# Designing an antibody against a bacterial VRR-NUC domain

This site asks an antibody to solve two chemical problems at once. Greasy side chains from a strand and a helix lie beside polar loops carrying both kinds of charge, so a binder has to cover the first while finding partners for the second. Our target is a bacterial VRR-NUC domain-containing protein, and our binder is an antibody Fv. Every structure and outcome here is a computed prediction, and nothing has been measured in an assay.

The target: MTPEGKVKKQVKKILDDIGAYHFSPMTAGFGRSGVPDIIACVKGKFIGIECKAGKNEPTLLQKHNMKLINQSGGLSIVVNESNIEALLTLVKEI

The starting antibody: VH: EVQLQQSGPELVKPGASVKMSCKASGYDFTWSLMNWVKQSHGKSLEWIGRIVVVVSGTFYNQKFKGKATLTVDKSSRTAHMELRSLTSADSALYFCVRQDLNGQPVLDYWGQGTTVTVSS VL: DILLTQSPAILSVSPGERVSFSCRASQSVEGFLHWYQQRTNGSPRLVIKYADDLESGIPSRFSGSGSGTDFTLSINSVESEDIADYYCQQDGGGIVTFGGGTKLEIK

This is the structural model for those sequences.
């Protein structure tokens, strides 16, 4: 399992534990590019979660999509190994 | 460009409370976290806690639960920390420190600090 | 909590010399270790993030290395403006802790 895959698995467990609907967007070359790794609905709120390993940064396209989510009234977060607790805080306090 | 402007020094008596502020500019305050750090005697750094601005959600170092309260005012782009039941052990320099919610989660910008002096 | 031990407490070197700062973690923090510079009467300033990644605006004479439990900050050729206290910080478990610091003095 890749380091990013480990982060993604931890995120999915958190979402499962709170009963959130979530999925991992997949494209066949025709969908929107740079979408978050996980899309979740938590207490009616759209949340985009970008999972990264270590120091890896979101791409410019990923940053653009997060901005669009935020502007539309949704939430977005970049998660690596160091801030899993920040995700917990975010979803608990919605 | 990024600026964190903290409120001025506080001289207070034991048992009192103090509330300090940290005004942010030059970045997207709503899509960030604000951390607070205590520095004792110009040396020891201790993390107090953080607040996720968009939801005003807090997470505290257990040592500071009951001592510190973190809040934010999104409209004025200002974070606050209140310290209660002050003792001489609370005399220190207190920093606010930015962390990005939509980027690398690192403590990358520090305010100038607020000095709290507790004297009898 | 993860204890970060910095040694030595004071480094005293001549201008132009190479200097290295040590930070040891009580358990692995993987690559989630960061370095800060604090000049007298100043605020901490991020120098190195994620063990070895130089922060934008920091002179290239600064470098970082290490992973797991043993980390090093190095200054290739010390300049007078580098007189400061240096701190390591970890956040690998979501709880933030700092080392006790190392003071750099220039002879």
């Amino acid at each position: 399992m890749t380091p990013e895959g480990k982060v993604k698995k931890q995120v999915k467990k958190i979402l499962d534990d709170i009963g959130a609907y979530h999925f991992s967007p997949m494209t066949a070359g025709f969908g929107r590019s740079g979408v978050p790794d996980i899309i979740a609905c938590v207490k009616g709120k759209f949340i985009g979660i970008e999972c990264k390993a270590g120091k890896n940064e979101p791409t410019l396209l990923q940053k653009h999509n997060m901005k669009l989510i935020n502007q539309s009234g949704g939430l977005s977060i970049v998660v690596n190994e160091s801030n899993i607790e920040a995700l917990l805080t975010l979803v608990k306090e919605i | 460009e990024v600026q964190l402007q903290q409120s001025g020094p506080e001289l207070v008596k034991p048992g009192a409370s103090v509330k300090m502020s940290c005004k942010a500019s030059g970045y997207d305050f709503t899509w960030s976290l604000m951390n607070w750090v205590k520095q004792s005697h110009g040396k020891s750094l201790e993390w107090i806690g953080r607040i996720v601005v968009v939801v005003s959600g807090t997470f505290y170092n257990q040592k500071f639960k009951g001592k510190a309260t973190l809040t934010v005012d999104k409209s004025s782009r200002t974070a606050h920390m209140e310290l209660r039941s002050l003792t001489s052990a609370d005399s220190a320099l207190y920093f606010c420190v930015r962390q990005d919610l939509n980027g690398q989660p690192v403590l990358d910008y520090w305010g100038q600090g607020t000095t709290v002096t507790v004297s009898s | 909590d993860i204890l970060l031990t910095q040694s030595p407490a004071i480094l005293s070197v001549s201008p132009g010399e190479r200097v290295s700062f040590s930070c040891r973690a009580s358990q692995s923090v993987e690559g989630f270790l960061h370095w800060y510079q604090q000049r007298t009467n100043g605020s901490p300033r991020l120098v190195i993030k994620y063990a070895d990644d130089l922060e934008s605006g920091i002179p290239s004479r600064f470098s970082g290395s290490g992973s797991g439990t043993d980390f090093t900050l190095s200054i290739n050729s010390v300049e007078s403006e580098d007189i400061a206290d240096y701190y390591c910080q970890q956040d690998g478990g979501g709880i933030v802790t700092f080392g006790g610091g190392t003071k750099l003095e220039i002879k």

Numbering runs sequentially along each chain, without an antibody numbering scheme. At the start, the heavy chain covers the target's Leu75, Ile77 and Leu90, while the light chain faces the loops around its Lys55 and Glu81. Each candidate is made from, and compared with, the best design so far, which we call the parent sequence.

1. We begin with light-chain Phe32Trp and Tyr50Phe, and predicted binding is much weaker. The tryptophan meets the same target residues as before, Gly54, Glu81 and Ser82. Position 50, without its hydroxyl, loses a hydrogen bond to the target's Asn80 and its contact with Gly54, keeping only Lys55. That loss is a plausible cause, though the larger ring at 32 may also contribute.

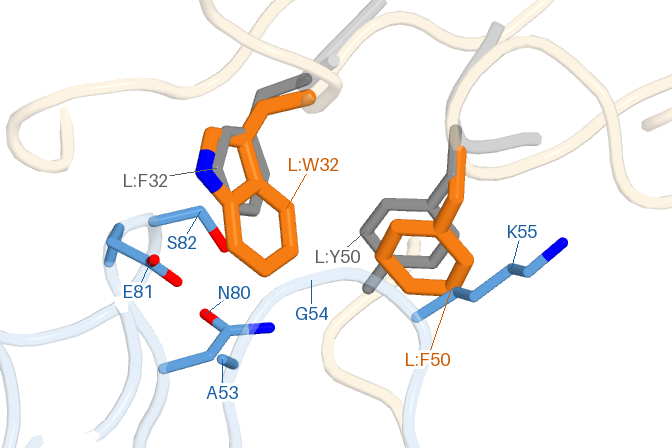
Light-chain Phe32Trp and Tyr50Phe near target Gly54, Lys55, Asn80, Glu81 and Ser82, with old side chains gray, new ones orange and target residues blue. Only one of the repeated predictions is pictured each time, with dashes for its possible hydrogen bonds; the text goes by what most predictions agree on, which may be fewer bonds.

2. Heavy-chain Val52Ala, with light-chain Asp91Tyr and Gly94Arg, is predicted to impair binding severely. In the parent sequence, the valine rests on the target's Thr89, and both light-chain residues graze its Ser82. The candidate has no reliable pose, so we can only guess at lost packing or crowding in CDR-L3.

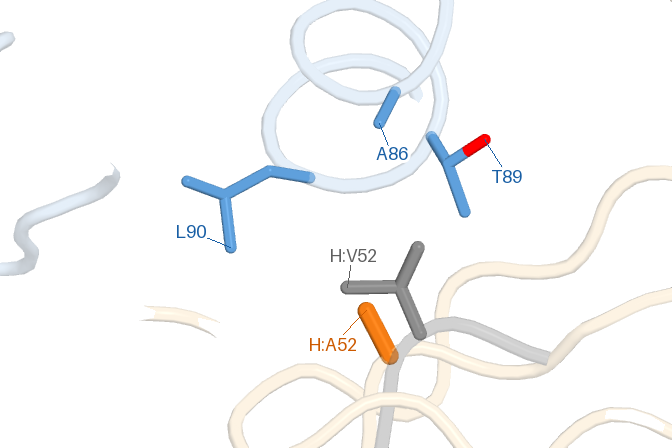
Heavy-chain Val52Ala with target Ala86, Thr89 and Leu90.

3. The single swap heavy-chain Trp31Phe gives a better predicted binder. Either ring lies against the target's Asn70 and Leu75, and a backbone hydrogen bond appears far away, between light-chain Gly94 and target Ser82. Perhaps the smaller ring lets the antibody settle more comfortably, though the local contacts do not explain the gain. This becomes the parent sequence.

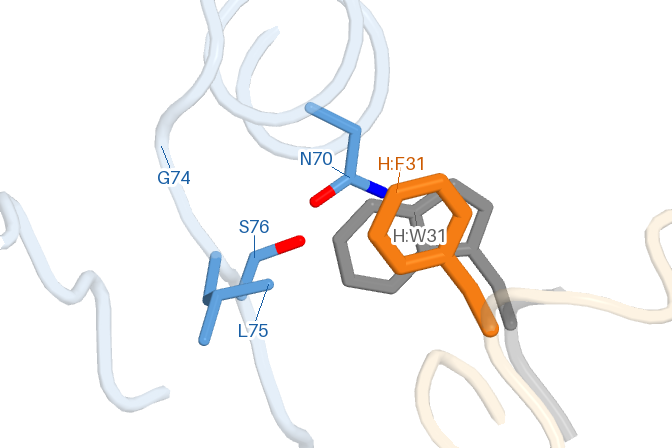
Heavy-chain Trp31Phe with target Asn70, Gly74, Leu75 and Ser76.

4. With heavy-chain Val55Tyr and Pro105Glu, the antibody is predicted to bind far worse. The valine sat against the target's Leu90, Glu93 and Ile94, and the proline against its Asn80 and Asn83. No dependable pose emerges. Tyrosine may be too bulky, or replacing proline may loosen CDR-H3 while bringing a negative charge to an acidic neighborhood.

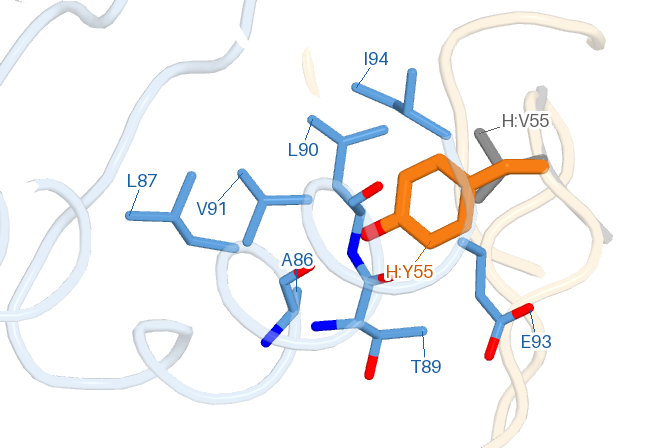
Heavy-chain Val55Tyr, laid onto the parent's pose, with target Thr89, Leu90, Glu93 and Ile94.

5. Heavy-chain Gly103Asp together with light-chain Gly94Ser is computed to be highly unfavorable. The heavy-chain glycine brushed the target's Pro58 and Val78, and the light-chain glycine made the backbone hydrogen bond to Ser82. The new pose is uncertain. Glycine permits close approaches and unusual backbone turns, and either loop might depend on that.

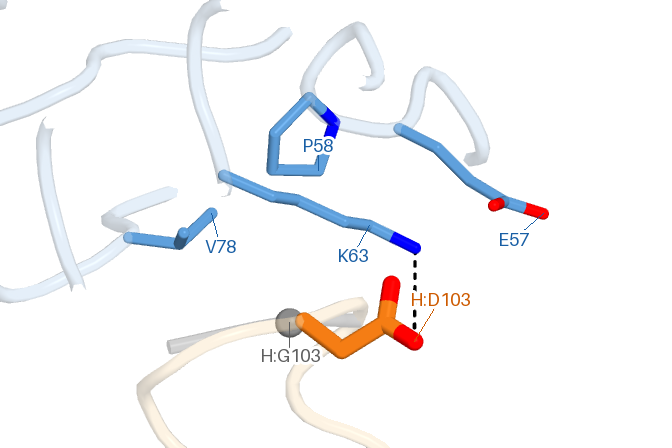
Heavy-chain Gly103Asp with target Glu57, Pro58, Lys63 and Val78.

6. Next comes heavy-chain Leu101Asp alone, for which predicted binding is far weaker. Leucine lay against the target's Ile77, with its backbone hydrogen-bonded to that of Val78. Aspartate yields no trustworthy pose. The likely reason is that a carboxylate must shed water to sit against isoleucine and gets little in return.

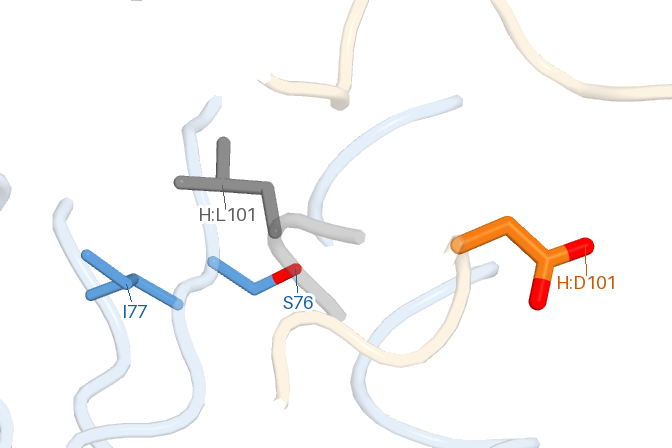
Heavy-chain Leu101Asp, laid onto the parent's pose, with target Ser76 and Ile77.

7. Light-chain Tyr50Glu, Asp52Ser and Gly94Leu make a much poorer predicted binder, one that cannot be placed with confidence. These swaps remove the tyrosine that covered the target's Gly54 and Lys55 and bonded to Asn80, the aspartate that paired with Lys55, and the glycine beside Ser82. Any of them could matter.

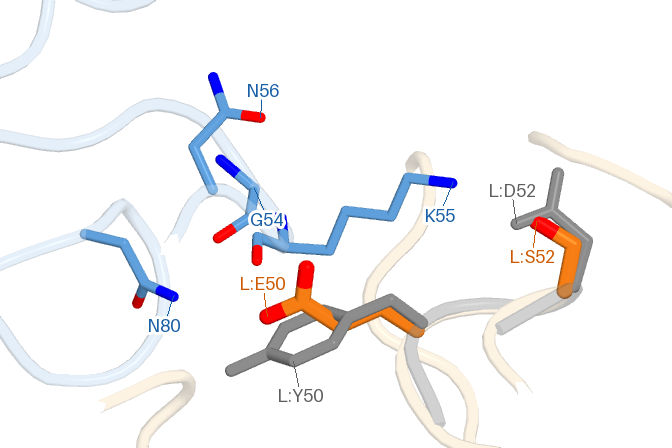
Light-chain Tyr50Glu and Asp52Ser, laid onto the parent's pose, with target Gly54, Lys55, Asn56 and Asn80.

8. Heavy-chain Phe31Lys and Val55Ile are predicted to impair binding greatly, and the pose is unresolved. Lysine puts a charge where a ring covered the target's Asn70 and Leu75. Isoleucine adds just one carbon beside its Leu90, Glu93 and Ile94. The lysine looks more disruptive, but the pair cannot be separated.

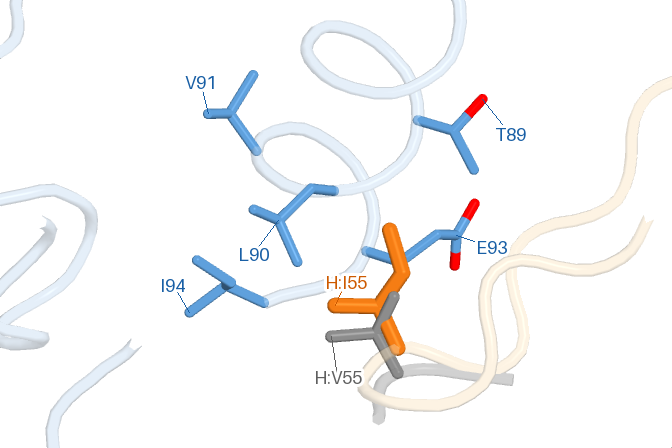
Heavy-chain Val55Ile, laid onto the parent's pose, with target Thr89, Leu90, Glu93 and Ile94.

9. After heavy-chain Asn102Gln, predicted binding is weaker. Asparagine touched the target's Met66 and hydrogen-bonded to Asn70 and to both the side chain and backbone of Ser76. Glutamine keeps only a bond to Ser76. The amide is the same, so its extra reach probably spoils the geometry.

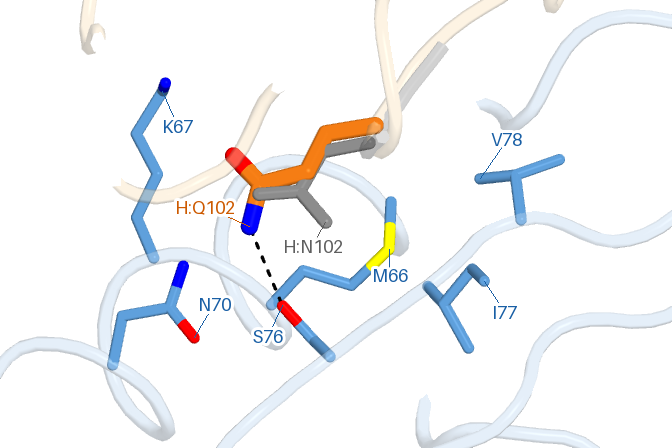
Heavy-chain Asn102Gln with target Met66, Asn70 and Ser76.

10. Combining heavy-chain Asn102Tyr with light-chain Tyr50Lys is computed to be very unfavorable. The new tyrosine retains the target's Met66 and Asn70 but loses Ser76. The lysine bonds to the backbone of target Gly54, gives up Asn80, and lies against Lys55, where the charges may repel. Heavy-chain Gln104 also shifts its hydrogen bond from the Lys55 backbone to Glu57. Both swaps thus disturb polar contacts, and we cannot apportion the cost.

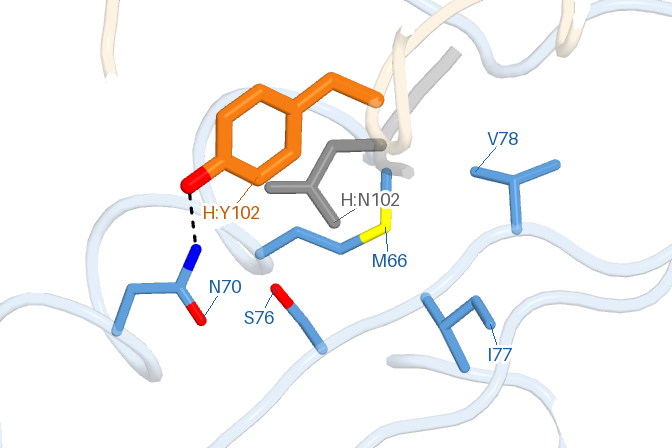
Heavy-chain Asn102Tyr with target Met66, Asn70 and Ser76.

11. Heavy-chain Val52Phe is predicted to bind worse. The ring leaves the target's Thr89 for Ile77, Ala86 and Leu90, seemingly good company for phenylalanine. Yet light-chain Gly94 loses its backbone bond to Ser82, suggesting that the extra bulk nudges the whole antibody.

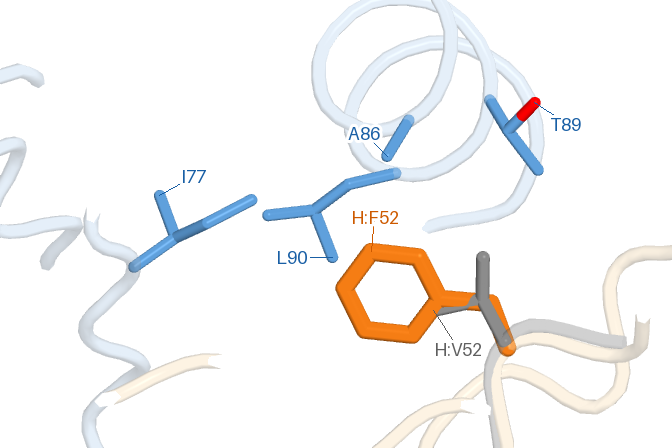
Heavy-chain Val52Phe with target Ile77, Ala86, Thr89 and Leu90.

12. Light-chain Glu30Arg, Gly31Asp and Gly92Tyr are predicted to improve binding. The old glutamate sat near the target's Glu81, like charge against like, whereas arginine forms a salt bridge with it. Neither glycine had a steady contact. Now the tyrosine leans on Glu81 and the aspartate grazes target Gly54, while light-chain Gly93 gains a backbone bond to Glu81. Charge reversal is an attractive explanation, but the credit belongs to the group. All three swaps enter the parent sequence.

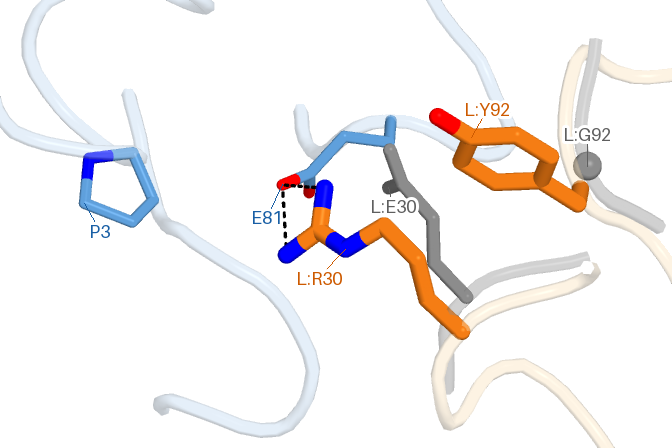
Light-chain Glu30Arg and Gly92Tyr with target Pro3 and Glu81.

13. With light-chain Asp91Asn and Val96Pro, predicted binding is stronger. Position 91 touches the target's Ser82 before and after, and position 96 has no steady contact in either form. Elsewhere, heavy-chain Arg50 gains a hydrogen bond to target Thr89 and light-chain Lys49 a salt bridge to Glu57, while the Gly93 backbone bond goes. The effect may be indirect, through less negative charge near an acidic surface or a stiffer CDR-L3. Both swaps carry forward.

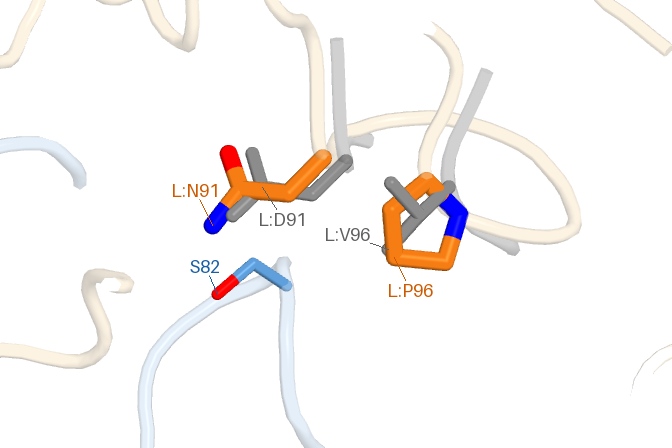
Light-chain Asp91Asn and Val96Pro with target Ser82.

14. Heavy-chain Phe31Trp, with light-chain Phe32Ile and Tyr50Phe, gives a poorer predicted binder. Tryptophan keeps the target's Asn70 and Leu75, but reverses an earlier gain. Isoleucine reaches only Glu81, where the ring also covered Gly54, Asn80 and Ser82. Position 50 again loses its bond to Asn80, and the salt bridge from light-chain Lys49 disappears. New contacts with target Pro3 and Ser82 apparently do not compensate.

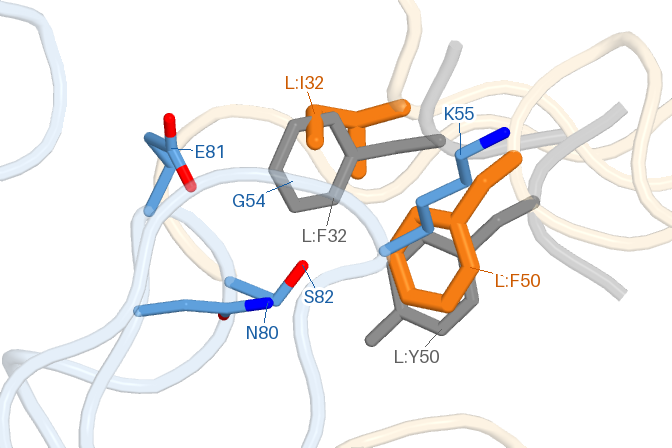
Light-chain Tyr50Phe and Phe32Ile with target Gly54, Lys55, Asn80, Glu81 and Ser82.

15. Heavy-chain Arg50Tyr, Phe59Asn and Leu101Phe leave predicted binding about the same. Tyrosine trades the bond to target Thr89 for packing and a hydrogen bond at the Ala86 backbone, while asparagine leaves Glu85 and takes over Thr89. Phenylalanine keeps Ile77 and the Val78 backbone bond, and adds Leu90. Meanwhile, light-chain Lys49 and Asp53 lose their salt bridges to target Glu57 and Lys55. Gains and losses seem to cancel, and the parent sequence stays.

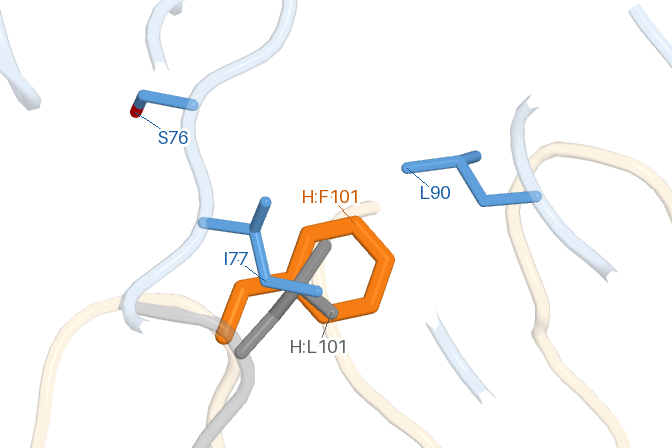
Heavy-chain Leu101Phe with target Ser76, Ile77 and Leu90.

16. Heavy-chain Phe31Ser, with light-chain Asp31Glu and Phe32Asp, is computed to be unfavorable. Serine hydrogen-bonds to the target's Asn70 but leaves Leu75. The glutamate loses a faint touch on target Gly54 and Lys55, and the aspartate only skims Ser82. Light-chain Gly94 regains its backbone bond, while heavy-chain Arg50 lets go of Thr89. Losing the cover of both rings probably hurts, as may a new acid near Glu81.

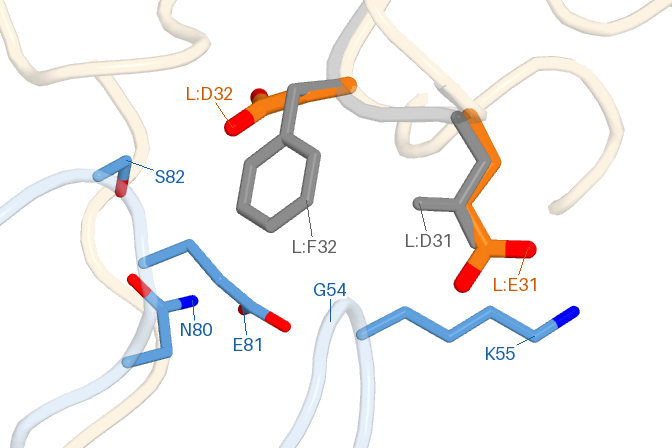
Light-chain Phe32Asp and Asp31Glu with target Gly54, Lys55, Asn80, Glu81 and Ser82.

The best design overall is candidate 13, which carries heavy-chain Trp31Phe and light-chain Glu30Arg, Gly31Asp, Asp91Asn, Gly92Tyr and Val96Pro. It is predicted to bind far better than the starting antibody, and its interface is modelled with confidence.

The final antibody: VH: EVQLQQSGPELVKPGASVKMSCKASGYDFTFSLMNWVKQSHGKSLEWIGRIVVVVSGTFYNQKFKGKATLTVDKSSRTAHMELRSLTSADSALYFCVRQDLNGQPVLDYWGQGTTVTVSS VL: DILLTQSPAILSVSPGERVSFSCRASQSVRDFLHWYQQRTNGSPRLVIKYADDLESGIPSRFSGSGSGTDFTLSINSVESEDIADYYCQQNYGGIPTFGGGTKLEIK

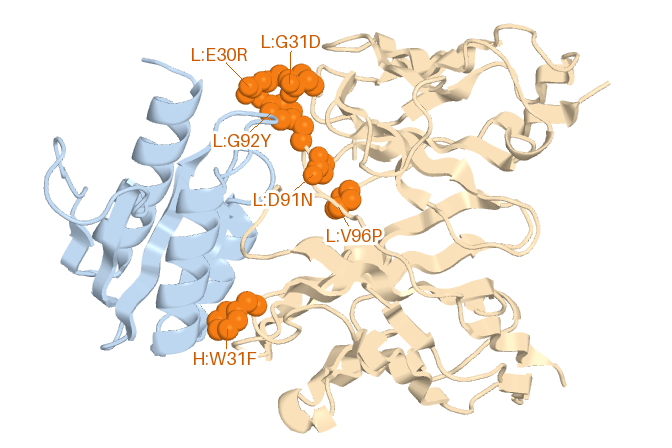
The whole final complex, with the target pale blue, the antibody pale orange and side chains that differ from the start as orange spheres.

So what does this target want? On its greasy face, the predictions favor nonpolar side chains of measured size: heavy-chain Phe31 over target Leu75, heavy-chain Val52 and Val55 along the helix bearing Thr89 and Leu90, and heavy-chain Leu101 against Ile77. Phenylalanine at 101 is tolerated alongside other swaps. Next to it, they favor the short amide of heavy-chain Asn102, reaching target Asn70 and Ser76.

Over the polar loops, they favor light-chain Phe32 and Tyr50, the latter with its hydroxyl on target Asn80. Charges in the best design are matched: light-chain Arg30 with target Glu81, Lys49 with Glu57, and Asp52 and Asp53 with Lys55. In CDR-L3, Tyr92 covers Glu81, and Asn91 and Pro96 are favored as a pair.

The predictions argue against an acid at heavy-chain 101, a longer side chain at heavy-chain 102, and more bulk than phenylalanine at heavy-chain 31 or valine at heavy-chain 52. More tentatively, since these swaps never come alone, they disfavor acids beside the target's Glu81 and replacing light-chain Phe32, Tyr50 or Gly94, or heavy-chain Val55, Gly103 or Pro105.